# Reading mutations in an antibody Fv against HPr

The target is the phosphocarrier protein HPr from Mollicutes.

Target sequence (residues named without a prefix): MAKFSAIITDKVGLHARPASVLAKEASKFSSNITIIANEKQGNLKSIMNVMAMAIKTGTEITIQADGNDADQAIQAIKQTMIDTALIQG

Starting Fv (heavy chain H: and light chain L:, each numbered sequentially): VH: EVQLVQSGAEVKKPGSSVKVSCKASGGSSRYQLISWVRQAPGQGLEWMGVILTGLDTINYAQKFQGRVTITADESTSTAYMELSSLRSEDTAVYYCARSNDGEEGPPTAWYWGQGTLVTVSS VL: NFMLTQPHSVSESPGKTVTISCTRSSGSINFGNVQWYQQRPGSAPTTVIYDENKRPSGVPDRFSGSIDSSSNSASLTISGLKTEDEADYYCQSIDENPESLVFGGGTKLTVL

Computed backbone of the complex, before any changes:
Amino acid sequence: MAKFSAIITDKVGLHARPASVLAKEASKFSSNITIIANEKQGNLKSIMNVMAMAIKTGTEITIQADGNDADQAIQAIKQTMIDTALIQG
Amino acid sequence: EVQLVQSGAEVKKPGSSVKVSCKASGGSSRYQLISWVRQAPGQGLEWMGVILTGLDTINYAQKFQGRVTITADESTSTAYMELSSLRSEDTAVYYCARSNDGEEGPPTAWYWGQGTLVTVSS
Amino acid sequence: NFMLTQPHSVSESPGKTVTISCTRSSGSINFGNVQWYQQRPGSAPTTVIYDENKRPSGVPDRFSGSIDSSSNSASLTISGLKTEDEADYYCQSIDENPESLVFGGGTKLTVL
Repeated sequence: MAKFSAIITDKVGLHARPASVLAKEASKFSSNITIIANEKQGNLKSIMNVMAMAIKTGTEITIQADGNDADQAIQAIKQTMIDTALIQG
Repeated sequence: EVQLVQSGAEVKKPGSSVKVSCKASGGSSRYQLISWVRQAPGQGLEWMGVILTGLDTINYAQKFQGRVTITADESTSTAYMELSSLRSEDTAVYYCARSNDGEEGPPTAWYWGQGTLVTVSS
Repeated sequence: NFMLTQPHSVSESPGKTVTISCTRSSGSINFGNVQWYQQRPGSAPTTVIYDENKRPSGVPDRFSGSIDSSSNSASLTISGLKTEDEADYYCQSIDENPESLVFGGGTKLTVL
């Protein structure tokens, strides 16, 4: 199991555009990938699940990956969040 | 204050297709989640699929994969659901439901259209 | 895939309180969010609770929602029951697999 935590710095929060990009990136990996915030959990591969979590600016999130490609998944997802300016590098 | 207006009732023959429209009015975000849900007579709600407008992201319920096509036209604020190879079991009221997102922030409550009755009979 | 199980029907007298349960069969009720819809006969559903316990504008505060993690369930509670509350009520959650939305089977509320 691999994980990382970060603070959402995007002014709108985890909104449609970065949520869509994250879900597509996460779907490339076979690991189970969970986003955790505000005592809620969601499947990062699901745009509906991520958007329903309603994650706002300033929220600390944790991404967990469990599976054979978990390390690669976490690296890719972290970089995608930086590239979409969702978090600070 | 957002209203969703769907196209009128249709009577279809088995084997044909139906295309239902759902037009949003009122001040809505460019990025919207629009779901299609159907309800057979006397039955519960059955999800068919969703589109995130503006980003062309679509998920279909597995049961309908291959028979359903969901699209959106941003210039007219209209979403469409097309169901092909119709059978009598597809007789139902088809609803669109919308939750806003994108530039207005995270999604809120879903708002439902009035429903479109599709009757499939020979 | 999981199911959301609701009682088929509930009934209660005007002015009393009713609670409608929604139990998730596998996976945690805390994954995603829970919505509640009211559907009066011949009408489209309307949202009465979103994100487990929040009310849309115009929904009376006698409608409330909650989560019980120990029983893996959500609940809709309607206090001060009115005859106009007589309707079908559906819970809805989000599937962790490719399927996005899962609806409960619905509960018919009768106000006697």

All complexes here are modeled, and the binding outcomes are predictions drawn from them, not measurements.

## Design 1

What does H:L33→K + H:L52→D + H:G105→N do to the starting design, our first parent? H:L33 rests on M51, H:L52 lies against A16 and I47, and H:G105 grazes V12.

The combination is expected to hurt, and no reliable pose emerges. Charges probably suit this nonpolar patch poorly, since they must shed water without gaining a partner.

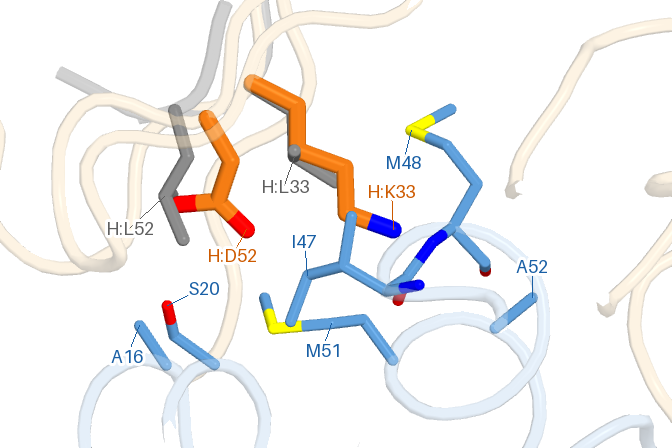
H:L33→K + H:L52→D overlaid on the parent's pose near A16, I47 and M51, with old side chains gray, new ones orange and target residues blue. The close-ups each come from a single predicted structure, whose polar contacts are dashed; the discussion ignores those that don't recur across predictions.

## Design 2

L:N97 only brushes N43, as L:S100 does M48. Does L:N97→G + L:S100→T matter?

Little difference is expected. Both new residues stay at the margin, which may explain the tolerance, although L:I94 slips off M48.

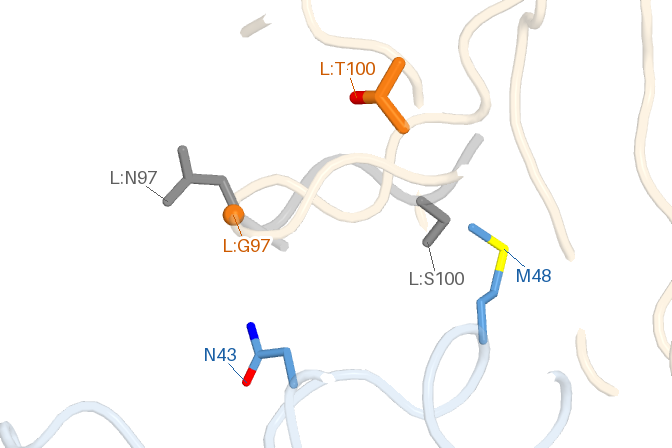
L:N97→G + L:S100→T beside N43 and M48.

## Design 3

How does L:D51→T + L:E96→D fare? L:D51 lightly touches K40, A52 and A54, while the backbone of L:E96 hydrogen-bonds to N43.

It is expected neither to help nor to hurt. L:T51 has no lasting contact, and L:D96 lies against N43 and bonds to it. Elsewhere H:Y31 bonds to R17 and L:F31 reaches N49, so added contacts alone need not improve a design.

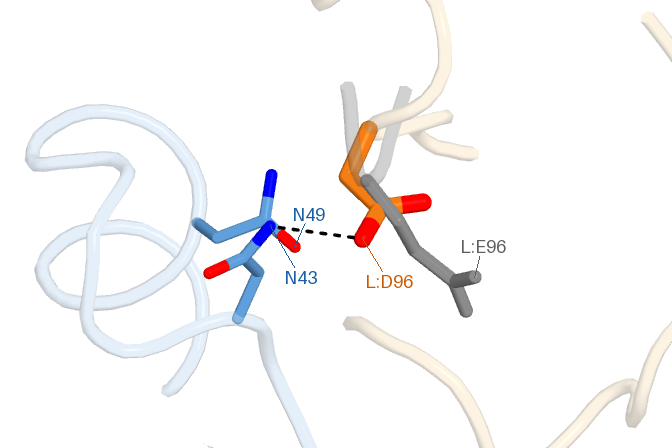
L:E96→D with N43 and N49.

## Design 4

H:L55 leans on R17, L:N33 sits against A52, and L:D51 skims K40, A52 and A54. What follows from H:L55→Y + L:N33→L + L:D51→Y?

These mutations are expected to hurt, and the Fv cannot be placed with confidence. The tyrosines may crowd the interface, or L:33 may need a polar group.

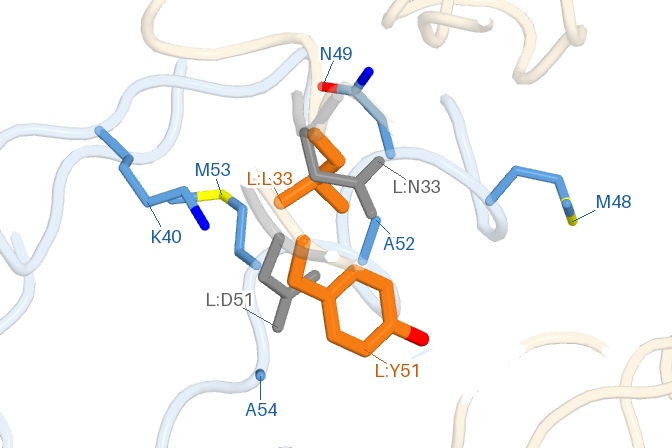
L:N33→L + L:D51→Y overlaid on the parent's pose near K40, A52 and A54.

## Design 5

What about H:L52→Y + H:G105→V, where the leucine meets A16 and I47 and the glycine just reaches V12?

Predicted binding stays about level. H:Y52 keeps I47, while H:V105 makes no stable contact. L:E99 gains a hydrogen bond to the I47 backbone, perhaps offsetting those lost from L:G32 to Q41 and from L:E96 to N43.

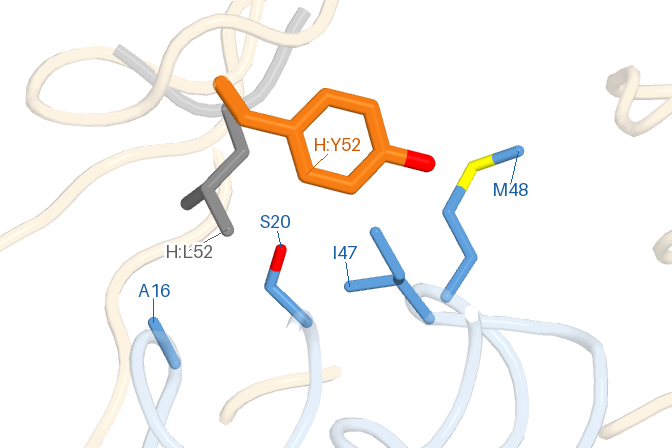
H:L52→Y among A16, S20, I47 and M48.

## Design 6

H:T57 hydrogen-bonds to S20, and H:P106 rests on A54. How does H:T57→F + H:P106→V change things?

It is expected to help greatly, and this design becomes the parent. H:F57 covers I47 and M48, while H:V106 has no steady partner. H:Y31 bonds to R17, H:L52 shifts from I47 to M51, and H:D101 pairs backbones with A16. An aromatic ring burying nonpolar side chains plausibly outweighs the old hydrogen bond, but removing proline may also let CDR-H3 settle differently.

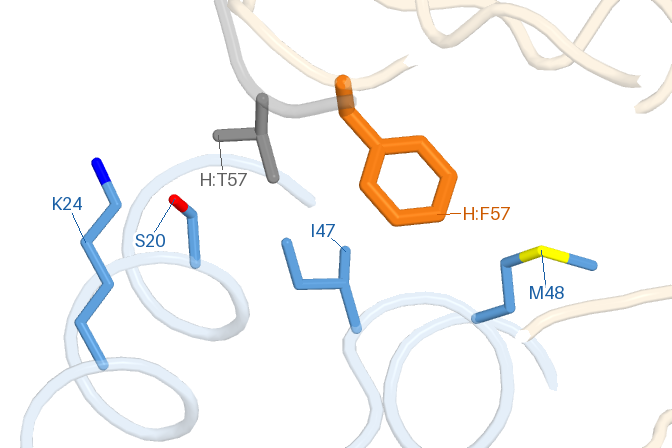
H:T57→F near S20, I47 and M48.

## Design 7

What happens with L:G32→A + L:E99→R? In the parent, L:G32 grazes N49, while L:E99 lies against S46 and M48, hydrogen-bonding to S46 and the backbone of I47 and M48.

The pair is expected to hurt badly, leaving no dependable pose. I47 and M48 begin a helix, where exposed backbone NH groups typically welcome a carboxylate. Arginine's side chain cannot accept those bonds, though losing glycine's flexibility could matter too.

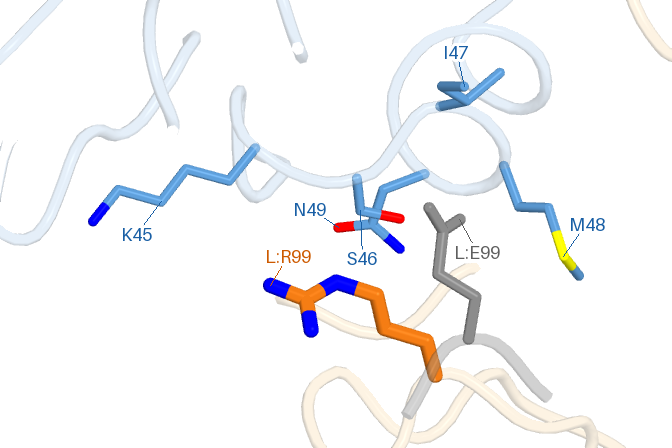
L:E99→R overlaid on the parent's pose at S46, I47 and M48.

## Design 8

H:Y31 and H:D101 both touch A16; the tyrosine also bonds to R17, and the aspartate pairs backbones with A16. Does H:Y31→Q + H:D101→H shift the balance?

No real shift is expected. H:Q31 keeps A16 without the R17 bond, and H:H101 lies on M51. Gains elsewhere, including H:L52 against A16, may compensate for the lost bonds.

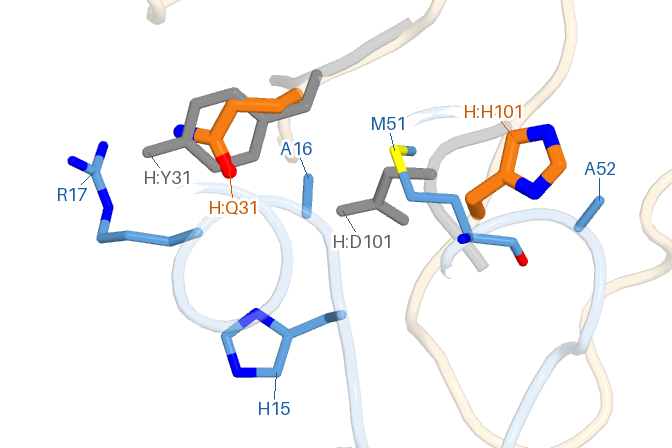
H:Y31→Q + H:D101→H around A16, R17 and M51.

## Design 9

What comes of L:N33→V + L:E99→W? L:N33 touches A52 and bonds to its backbone, and L:E99 holds the S46–M48 segment.

This design is expected to hurt binding severely, and its placement is uncertain. Neither new side chain can reproduce the old hydrogen bonds, which is a likely cause.

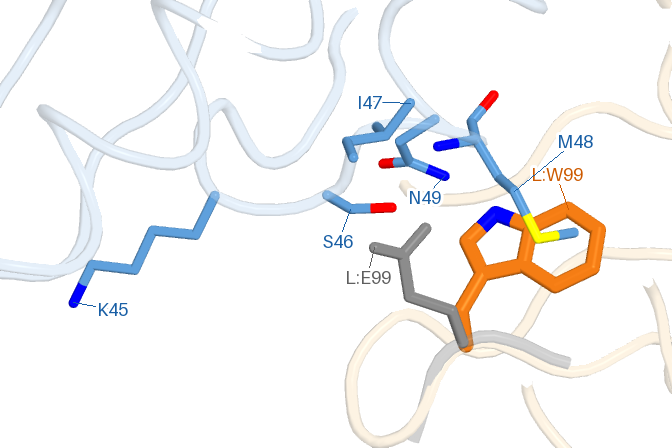
L:E99→W overlaid on the parent's pose beside S46, I47 and M48.

## Design 10

H:E104 pairs backbones with V12 and leans on K56, while L:E99 bonds to S46–M48. How does H:E104→W + L:E99→W compare?

It is expected to hurt a great deal, with no convincing complex. The mutation shared with design 9 casts suspicion on L:W99, although bulk at H:104 may contribute.

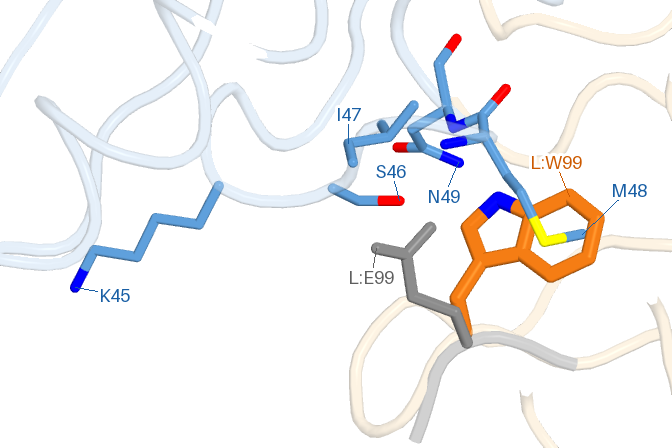
L:E99→W superimposed on the parent's pose along K45–N49.

## Design 11

What is the effect of L:N30→H + L:E96→N + L:E99→M? L:N30 brushes Q41, L:E96 rests on N43, and L:E99 engages S46–M48.

Together they are expected to hurt sharply, and no pose can be trusted. Methionine is close to glutamate in size, suggesting that L:99 needs hydrogen-bond acceptors as well as fit, though the other mutations cloud the comparison.

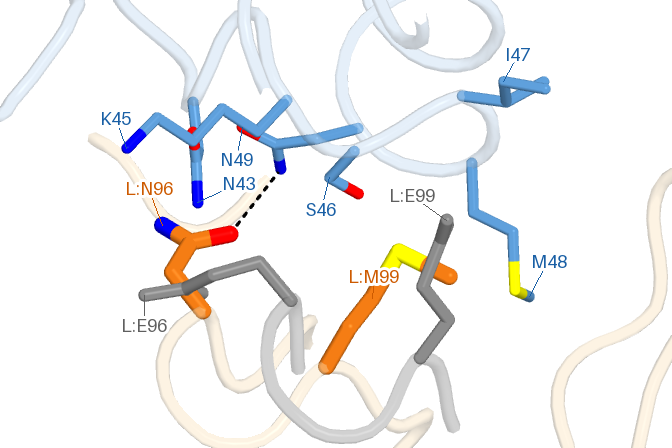
L:E96→N + L:E99→M near N43, S46, I47 and M48.

## Design 12

H:Y31 touches A16 and bonds to R17, H:V50 grazes M48, and H:F57 covers I47 and M48. Where does H:Y31→L + H:V50→I + H:F57→W lead?

The set is expected to hurt. H:L31 keeps only A16, H:I50 meets M48, and H:W57 still covers I47 and M48. However, H:L33 loses M48, H:D101 its backbone bond to A16, and H:E103 its contact with V12. Extra bulk around M48 may displace neighboring loops.

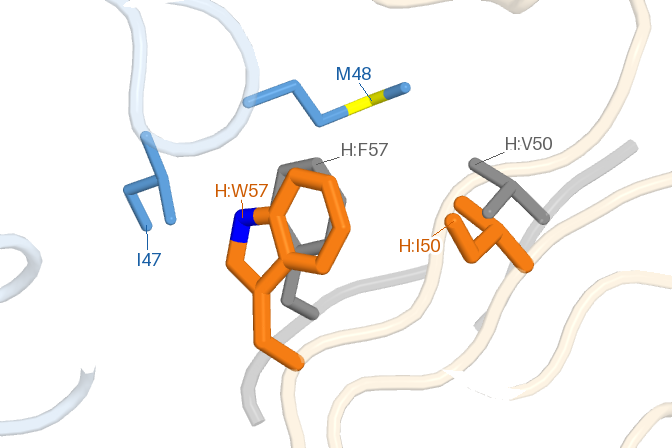
H:V50→I + H:F57→W against I47 and M48.

## Design 13

How does H:F57→Y + H:N100→R + L:E99→D turn out? H:F57 lies over I47 and M48, H:N100 skims M51, and L:E99 bonds to S46–M48.

Binding is expected to remain much the same. H:Y57 retains I47, and H:R100 finds no steady partner. L:D99 still bonds to S46 and the I47 backbone, supporting the idea that the carboxylate is what counts here.

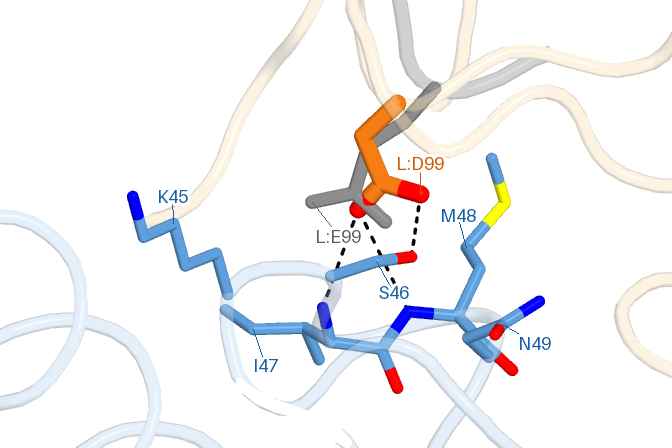
L:E99→D beside S46, I47 and M48.

## Design 14

H:E104 pairs backbones with V12 and touches K56, L:N33 bonds to the A52 backbone, and L:E96 lies against N43. What does H:E104→Q + L:N33→K + L:E96→T bring?

The trio is expected to help substantially, making this the new parent. H:Q104 keeps the backbone bond and nestles against V12. L:K33 reaches the Q41 backbone while still touching A52, and L:T96 bonds to N43 and contacts S46. Elsewhere H:V50 meets M48. Better-matched polar groups and less negative charge may both contribute, but no single mutation can take the credit.

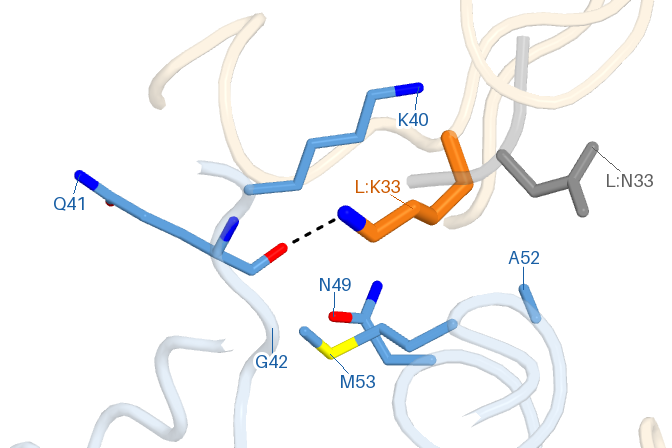
L:N33→K near K40, Q41 and A52.

## Design 15

What about H:G105→N + L:K33→N + L:I94→V? H:G105 brushes A54 and K56, L:K33 bonds to Q41 and touches A52, and L:I94 rests on M48.

The prediction is essentially unchanged, so design 14 remains the parent. H:N105 hydrogen-bonds with V12, I55 and K56, L:N33 keeps only A52, and L:V94 still meets M48. Losing the Q41 bond and H:D101's hold on A16 may cancel the gains.

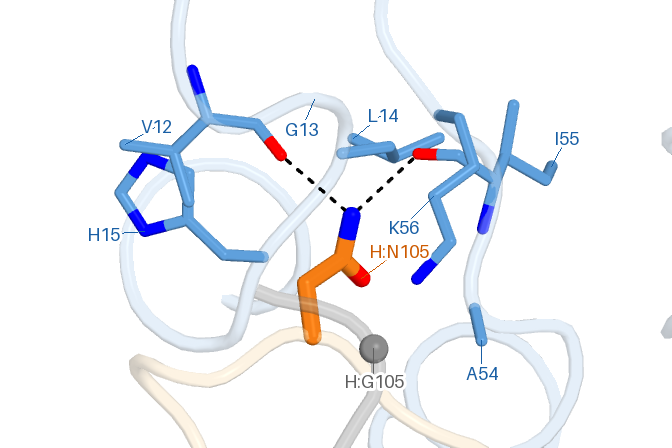
H:G105→N near V12, H15, I55 and K56, with the parent overlaid on the new pose.

## Design 16

H:V50 touches M48, while L:F31 spreads across T34, Q41 and G42 and bonds through its backbone to N49. How does H:V50→L + L:F31→T fare?

It is expected to hurt considerably. L:T31 preserves the backbone bond but leaves the strand surface uncovered. H:L50 meets M48, yet H:F57 loses that contact and H:D101 leaves A16. Both the missing ring and crowding at M48 are plausible causes.

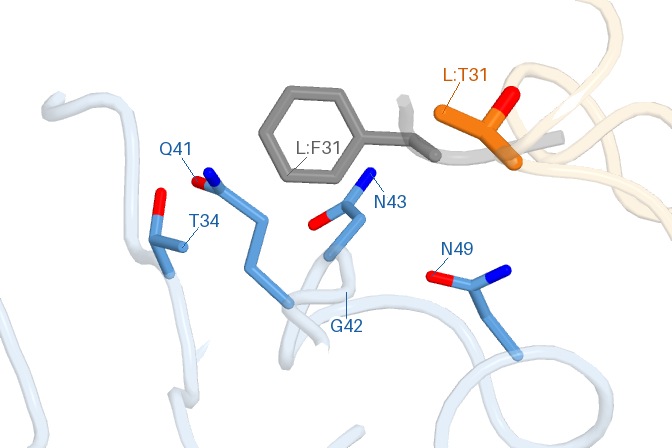
L:F31→T with T34, Q41, G42 and N49.

## Design 17

What does H:Y31→I + L:L101→Y do? H:Y31 touches A16 and bonds to R17, and L:L101 sits against M48.

These mutations are expected to hurt markedly. H:I31 touches A16 and R17 without a hydrogen bond, and L:Y101 stays on M48, but H:L33 loses M48 and H:D101 its bond to A16. Design 8 tolerated losing the R17 bond, so crowding by L:Y101 or an awkward fit of branched H:I31 seems likelier.

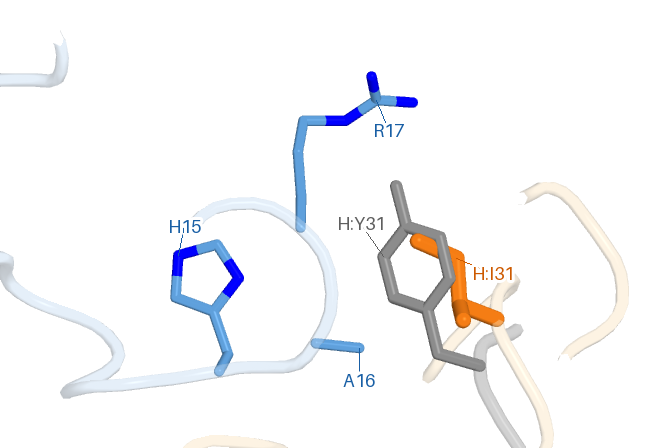
H:Y31→I beside H15, A16 and R17.

## Design 18

H:E103 lies against V12 and H15, and L:I94 against M48. What results from shortening both, with H:E103→D + L:I94→V?

The trimming is expected to hurt greatly. L:V94 keeps M48, but H:D103 hardly reaches V12, and H:Q104 gives up V12, backbone bond included, for K56. Since design 15 tolerated L:V94, the shorter acid is the stronger suspect, though it is never tested alone.

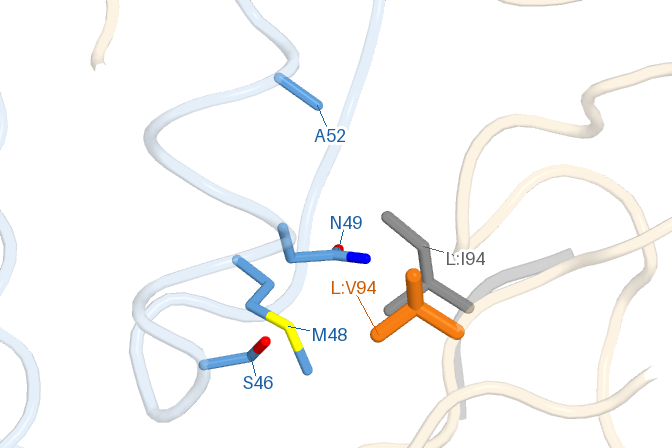
L:I94→V near S46, M48 and N49.

## What the target wants

Design 14 is the best overall and is predicted to bind far better than the start. It carries H:T57→F + H:P106→V from design 6, along with H:E104→Q + L:N33→K + L:E96→T.

Final Fv: VH: EVQLVQSGAEVKKPGSSVKVSCKASGGSSRYQLISWVRQAPGQGLEWMGVILTGLDFINYAQKFQGRVTITADESTSTAYMELSSLRSEDTAVYYCARSNDGEQGVPTAWYWGQGTLVTVSS VL: NFMLTQPHSVSESPGKTVTISCTRSSGSINFGKVQWYQQRPGSAPTTVIYDENKRPSGVPDRFSGSIDSSSNSASLTISGLKTEDEADYYCQSIDTNPESLVFGGGTKLTVL

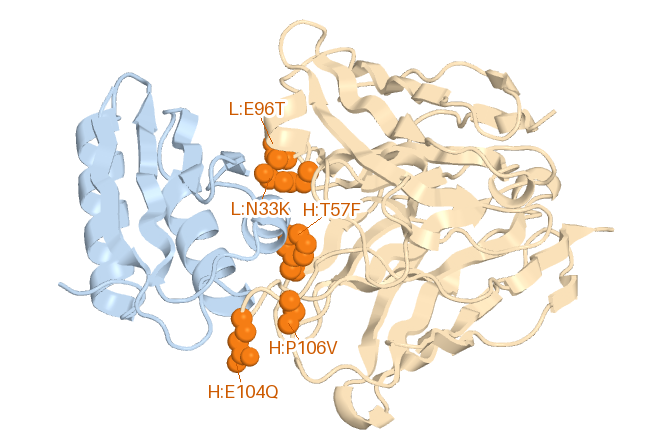
The whole final complex, with the target pale blue, the binder pale orange and side chains that differ from the start as orange spheres.

The predictions favor a close-fitting nonpolar cradle for I47, M48 and M51, built from H:L33, H:V50, H:L52, L:I94 and L:L101, with phenylalanine or tyrosine at H:57. Beside it, they favor an acid at L:99 to bond with S46 and the start of the helix.

Around this core, the preferred pattern is an aromatic L:F31 over T34, Q41 and G42, and polar side chains at L:33 and L:96 reaching Q41 and N43. H:E103 supplies the length to meet V12 and H15, while the H:Q104 backbone pairs with V12. H:Y31 and H:D101 cover A16, and L:D51 forms a salt bridge with K40, though each tolerates a substitution in earlier designs.

Because the mutations come in groups, individual lessons remain inferences. The predictions argue against charges in the cradle, extra bulk around M48, a nonacidic L:99, a nonpolar L:33, and smaller side chains at L:31 or H:103.